A nanobody against a Streptomyces RlpA-like protein

The starting design is a 120-residue nanobody that sits against an RlpA-like double-psi beta-barrel domain-containing protein from an unclassified Streptomyces, mainly through CDR3. The structures and binding effects described here may be plausible, but all are computed, not measured.

Target sequence: MHHGKATFYTDAGTGACGKPLDAATQRIVAVAQKWWTTANPNRDPLCHTKVRVTYRGRSITVPVRDKCWGCAPNAIDLGAPAFAKLGNPAQGVLKGVKWKFVR

Starting binder: QVQLQESGGGLVQPGGSLRLSCTASESISSLGPMGWYRQISGKERELVARIYIALSILDYSDSVKGRFTITRDNTKNTVYLQMNSLKRGDTAVYYCNARKRRDGGYYFIWGQGTQVTVSS

A model of the two together, with the target as the first chain:
Amino acid sequence: MHHGKATFYTDAGTGACGKPLDAATQRIVAVAQKWWTTANPNRDPLCHTKVRVTYRGRSITVPVRDKCWGCAPNAIDLGAPAFAKLGNPAQGVLKGVKWKFVR
Amino acid sequence: QVQLQESGGGLVQPGGSLRLSCTASESISSLGPMGWYRQISGKERELVARIYIALSILDYSDSVKGRFTITRDNTKNTVYLQMNSLKRGDTAVYYCNARKRRDGGYYFIWGQGTQVTVSS
């Protein structure tokens, strides 16, 4: 179980797992570079992994689809629709989220 | 590589106003969320204002709400920060921030910073 902050992003393009993504419309998550174990992230086990995020009694589970090169280890960056299930987008940052990798 | 250039900083009296500009070397609509961060001397860099261009969502830190306004001009590849009712506690180096997608994810882009000094 990890403790950190959750933010959201809206990028579109080829994701870390080699498929098109659109963070503005999809329930996905980017995790910090620390968690990725392969030089080519398309083959990384994370691409078959999900993250469960809990914030103030609300939980969602979303697939890992992206790599954040500059994020702190326990920070997660959610697609906008995923973030909206946890908190108000106008907050921009949810402090004190709990999260873990799940299948 | 994408470059961000800040401008518009300077010395201003308490209660005064400044407008910061951040011009990108490519279209700002392709750079994800953009925003302004500041570093007060001796402190960590903190978010001031952020614009989610794709969703037209604005995010302000509590310390600047009602005083600062972030806007954009896509034709000039520029994001602005209008700073009104400036206080001595707003003295900092202000940095523009964006994101750039590359193979295997995305990375953050930072400008060089522009100094804002609020002093009588």

Numbering is sequential along each chain, with no antibody scheme. In the binder's CDR3, R99 and R101 form salt bridges with target aspartates, while Y106, Y107 and F108 lie along the target from D66 to C71. Binder P33 in CDR1 and Y52, L55 and I57 in CDR2 cover target F8, Y9 and T10. This design begins as the current lead, the best so far, on which each mutant is built.

The first mutant combines D103->Y and G104->M in CDR3. D103 has no steady target contact, and the backbone of G104 hydrogen-bonds to target W69. Swapping in this pair is predicted to leave an about equally good binder, so the lead is unchanged. Y103 finds no lasting partner, and M104 trades the hydrogen bond for packing against target P41, perhaps an even exchange.

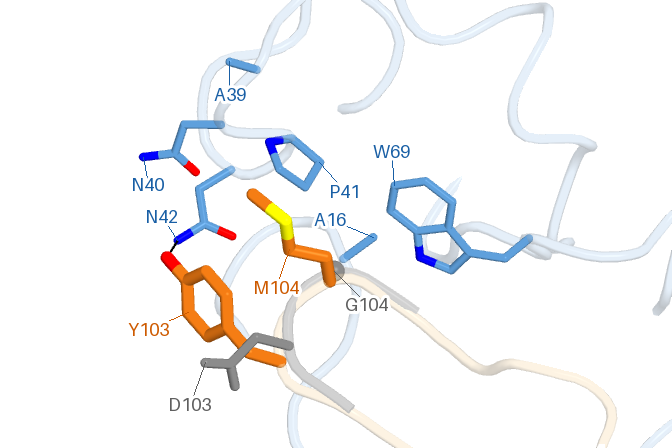
G104->M and D103->Y near target A16, P41 and W69, with old side chains gray, new ones orange and target residues blue. Only one of the repeated predictions is pictured each time, with dashes for its possible hydrogen bonds; the text goes by what most predictions agree on, which may be fewer bonds.

Next come Y52->A in CDR2 and G105->S in CDR3. Y52 rests on target F8, while G105 only grazes the area around target K67 and W69. In this variant, the predicted bond with the target is weaker than in the current lead. S105 gains packing on target K67 and a hydrogen bond to W69, but A52 hardly reaches F8, and binder G104 shifts its hydrogen bond from W69 to target A16. Losing the aromatic ring may outweigh the gains.

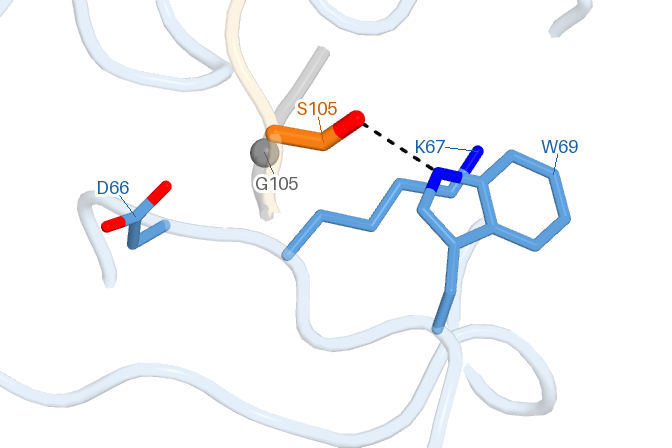
G105->S beside target D66, K67 and W69.

Another mutant pairs D59->M in CDR2 with G104->N. D59 skims target A90, Q91 and G92, and G104 has its backbone bond to target W69. With these replacements, predicted binding improves, and the mutant becomes the current lead. M59 lies against target Q91 and G92, N104 meets target P41, and binder R99 gains packing on target Y9. Methionine plausibly fits this surface better than a short, charged aspartate. M104 reached P41 too without a net gain, though neither replacement here is tested alone.

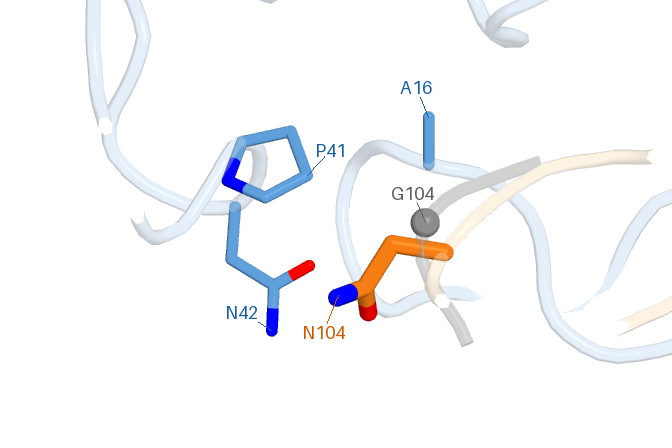
G104->N near target A16, P41 and N42.

R50->P in CDR2 is tried with Y106->S in CDR3. R50 only brushes target G92. Y106 nestles among target Y9, A30, D66, C68 and D77, hydrogen-bonds to D77, and pairs its backbone with those of K67 and W69. Relative to the current lead, the pair greatly weakens the modelled association. No reliable pose emerges. Serine probably leaves the tyrosine's pocket empty, and proline may distort the base of CDR2.

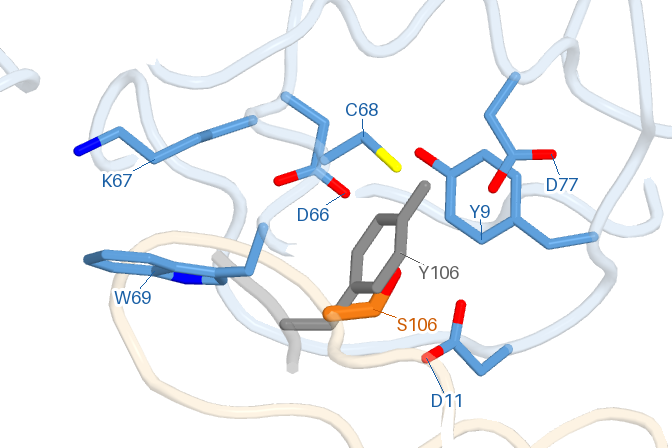
Y106->S among target Y9, D66, C68 and D77.

Y106->W and F108->Q change the same tyrosine and a CDR3 phenylalanine that covers target C68, G70 and C71. These replacements in the binder are predicted to weaken binding sharply. The complex cannot be placed with confidence. Tryptophan may be too bulky for the pocket, and polar glutamine may be a poor cover for the cysteine and glycine surface.

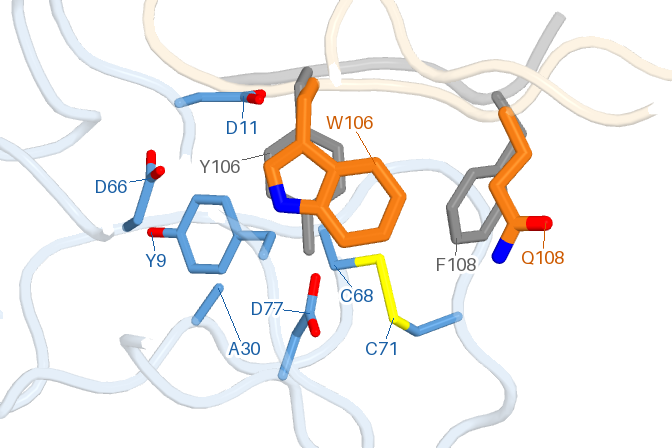
Y106->W and F108->Q with target Y9, C68, C71 and D77.

D103->E comes with Y106->L. In the current lead, the backbone of D103 hydrogen-bonds to target W69, and Y106 fills its pocket. Swapping in these residues is expected to leave a far weaker binder. L106 keeps the backbone pairing and the contact with target Y9, but loses the remaining packing and the bond to target D77. E103 lets go of W69. Backbone pairing alone seems insufficient at position 106, although both replacements may contribute.

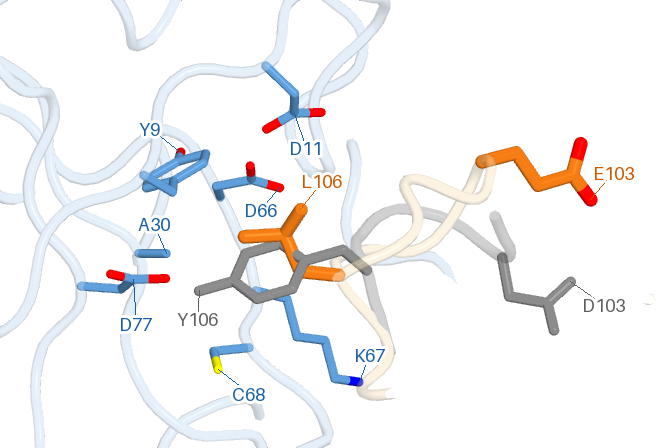
Y106->L and D103->E with target Y9, A30, D66 and D77.

The next mutant carries Y52->W and Y107->R, whose tyrosines lean on target F8 and W69 respectively. In this variant, the computed bond with the target is stronger than in the current lead, and both replacements are carried forward. W52 still covers target F8, and now hydrogen-bonds to its backbone and reaches target G92. R107 stays against W69, while binder M59 loses target Q91 and binder R99 loses target Y9. The larger indole ring, with its NH donor, is a plausible source of the gain, but the arginine's share is unknown.

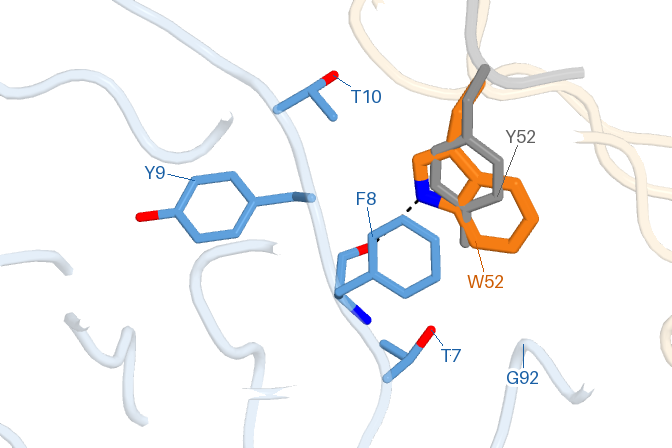
Y52->W beside target F8, Y9 and G92.

R101->N and Y106->R both fall in CDR3. R101 forms salt bridges with target D11 and D66, touches G13 and hydrogen-bonds to the T14 backbone, while Y106 occupies the pocket by target D77. With this pair, predicted binding weakens greatly. There is no dependable pose to inspect. Asparagine lacks the charge for salt bridges, and a flexible arginine probably cannot stand in for a flat ring, even near aspartates.

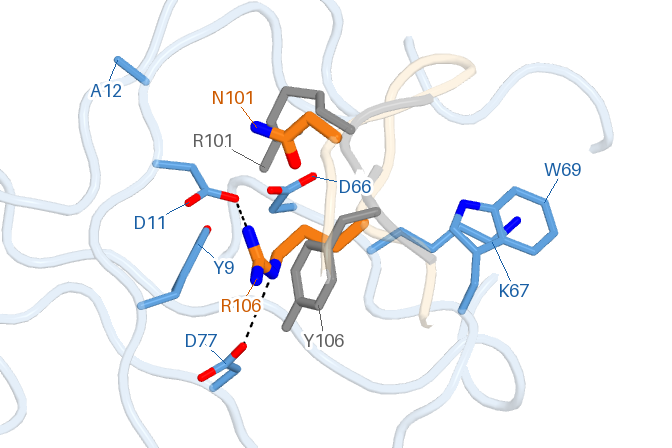
Y106->R and R101->N with target Y9, D11, D66 and D77.

Y106->D and F108->L replace the two binder rings that touch target C68. Relative to the current lead, they severely weaken the predicted association. The binder's placement becomes uncertain. Aspartate would bring a negative charge close to target D66 and D77, and leucine may cover target G70 and C71 less well than phenylalanine.

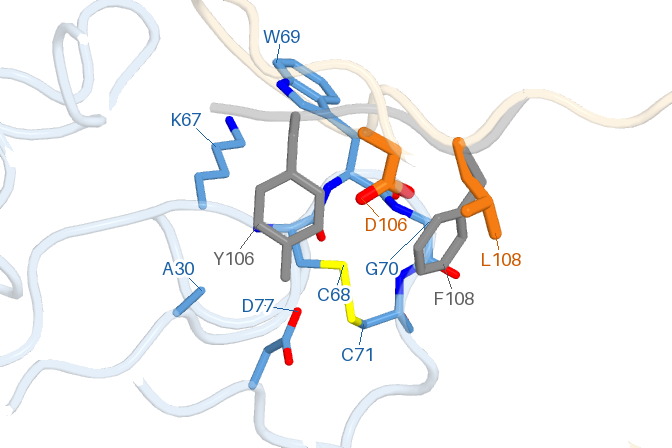
Y106->D and F108->L, laid onto the earlier design's pose, with target C68, G70, C71 and D77.

P33->Y in CDR1 is combined with R107->Y. P33 sits against target Y9, and R107 against target W69. Making these replacements in the binder is predicted to weaken binding by a large margin. Y33 leaves Y9 and only grazes target F8. Y107 keeps W69, but binder D103 loses it, and binder I57 loses target P89. Since earlier leads had tyrosine at 107, the likelier cause is that a bulky ring does not fit where the compact proline does.

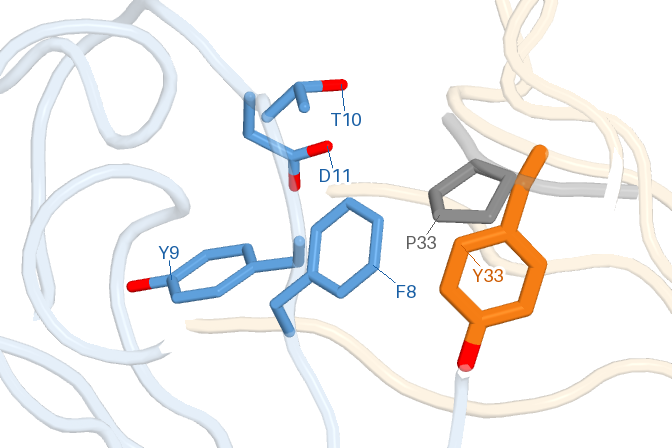
P33->Y near target F8, Y9 and T10.

G32->R in CDR1 accompanies N104->S. G32 lies at the edge of contact with target D11, and N104 rests on target P41. Swapping in the pair is expected to leave a much weaker binder. S104 still meets P41, and R32 merely skims target T10, D11 and A12. The contacts do not explain a loss this large.

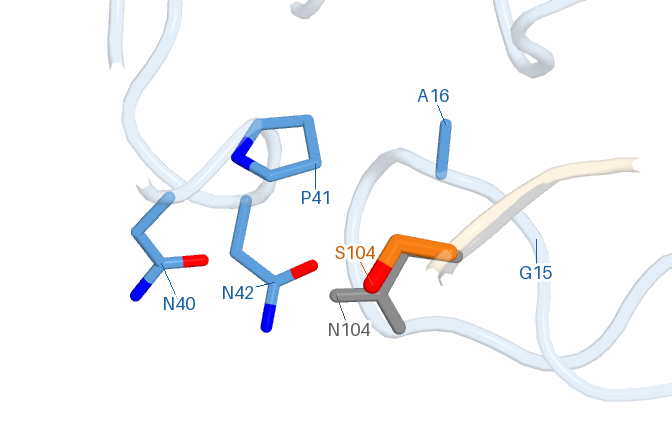
N104->S near target N40, P41 and N42.

L55->R in CDR2 is paired with Y106->L. L55 touches target T10, and Y106 spans the pocket from target Y9 to D77. In this variant, the modelled bond with the target is far weaker than in the current lead. No trustworthy pose is found. Leucine presumably underfills the pocket again, and a long, charged side chain at 55 may add to the cost.

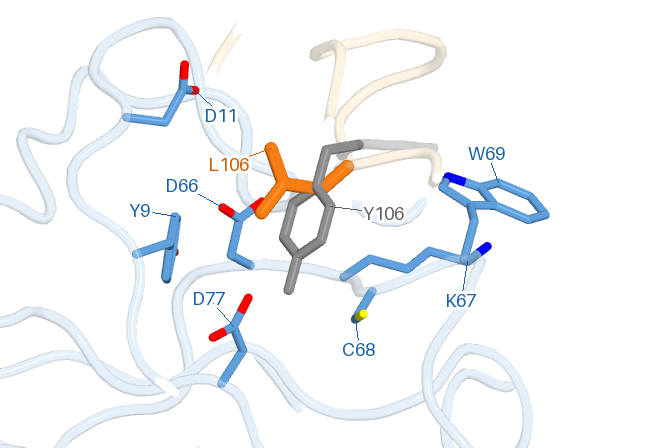
Y106->L among target Y9, D66, C68 and D77.

R101->G and Y106->K replace the arginine that bridges target D11 and D66 and the tyrosine that bonds to target D77. With these, computed binding weakens steeply. The pose is unresolved. Glycine removes the bridging side chain entirely, and lysine's positive charge apparently cannot make up for that and the missing ring.

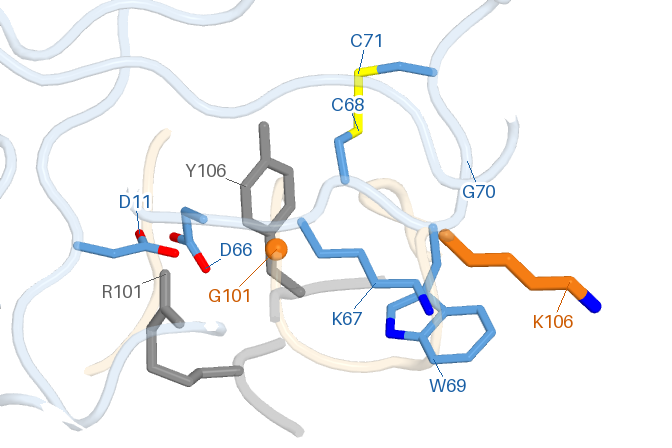
Y106->K and R101->G, laid onto the earlier design's pose, with target D11, D66 and W69.

Y106->F and R107->S remove the hydroxyl that bonds to target D77 and shorten the side chain lying on target W69. Relative to the current lead, they weaken the predicted association, though less than the other mutants at 106. F106 keeps the backbone pairing and much of the packing, but not the D77 hydrogen bond, and S107 scarcely reaches W69. The ring seems to preserve much of the fit, and either lost contact could explain the decline.

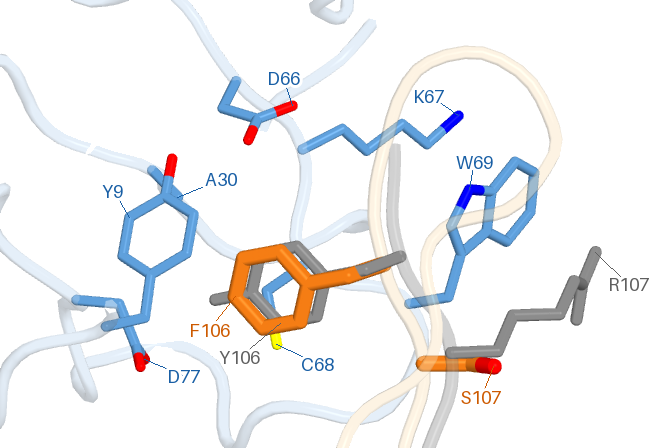
Y106->F and R107->S with target Y9, A30, W69 and D77.

D103->S and R107->P alter two residues that lie against target W69, with D103 also bonding to it through its backbone. These replacements in the binder are predicted to weaken binding greatly. S103 drifts to faint contact with target T14, G15 and A16, while binder N104 takes over the W69 bond and P107 still touches W69. The shuffle suggests a less favorable CDR3 shape, possibly imposed by the rigid proline.

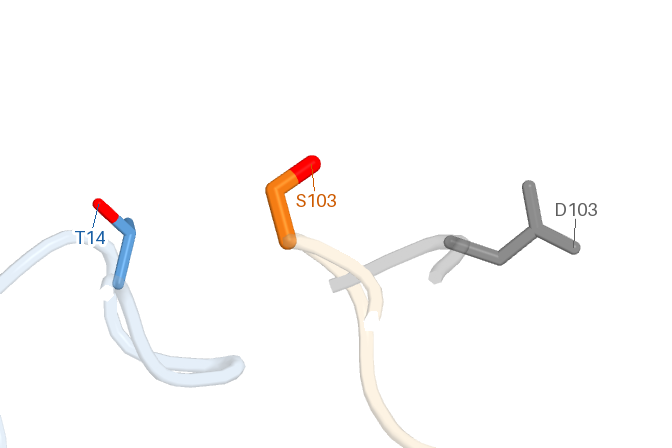
D103->S near target T14, with the old binder laid onto the new pose.

D103->L is tried with G105->N. D103 holds target W69, and G105 lightly brushes target D66, K67 and W69. Swapping in these two is expected to leave a far weaker binder. N105 settles against K67 and W69, but L103 has no stable contact. The lost hold of 103 on W69 may matter, and the loop may need glycine's flexibility at 105, which would also fit the earlier serine mutant.

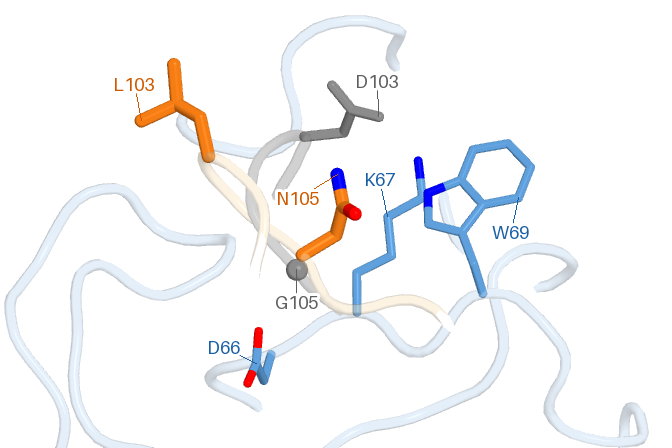
G105->N and D103->L beside target D66, K67 and W69.

The best design overall carries D59->M, G104->N, Y52->W and Y107->R. It is predicted to bind far better than the starting design, and its interface is modelled with confidence.

Final binder: QVQLQESGGGLVQPGGSLRLSCTASESISSLGPMGWYRQISGKERELVARIWIALSILMYSDSVKGRFTITRDNTKNTVYLQMNSLKRGDTAVYYCNARKRRDNGYRFIWGQGTQVTVSS

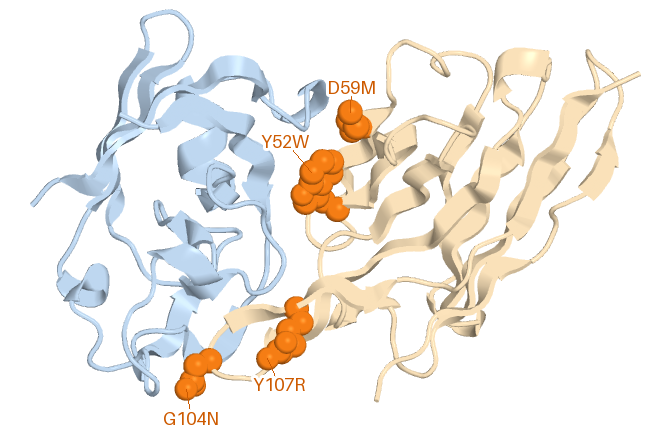
The whole final complex, with the target pale blue, the binder pale orange and side chains that differ from the start as orange spheres.

The predictions favor a binder centered on CDR3, with tyrosine at 106 filling the pocket by target Y9, A30 and C68 and hydrogen-bonding to D77. Around it, the best design keeps arginines at 99 and 101 facing target aspartates, phenylalanine at 108 over target C68 to C71, and aspartate at 103 and a long side chain at 107 against target W69. The favored additions are tryptophan at 52 on target F8, methionine at 59 by target G92, asparagine at 104 by target P41 and arginine at 107. Because replacements come in pairs, each position's share remains an inference.

The predictions argue against replacing Y106, removing the charge at 101, shrinking 52 or introducing proline at 50 or 107. They also favor keeping binder G32, P33 and G105 compact, even where a larger side chain would add contacts.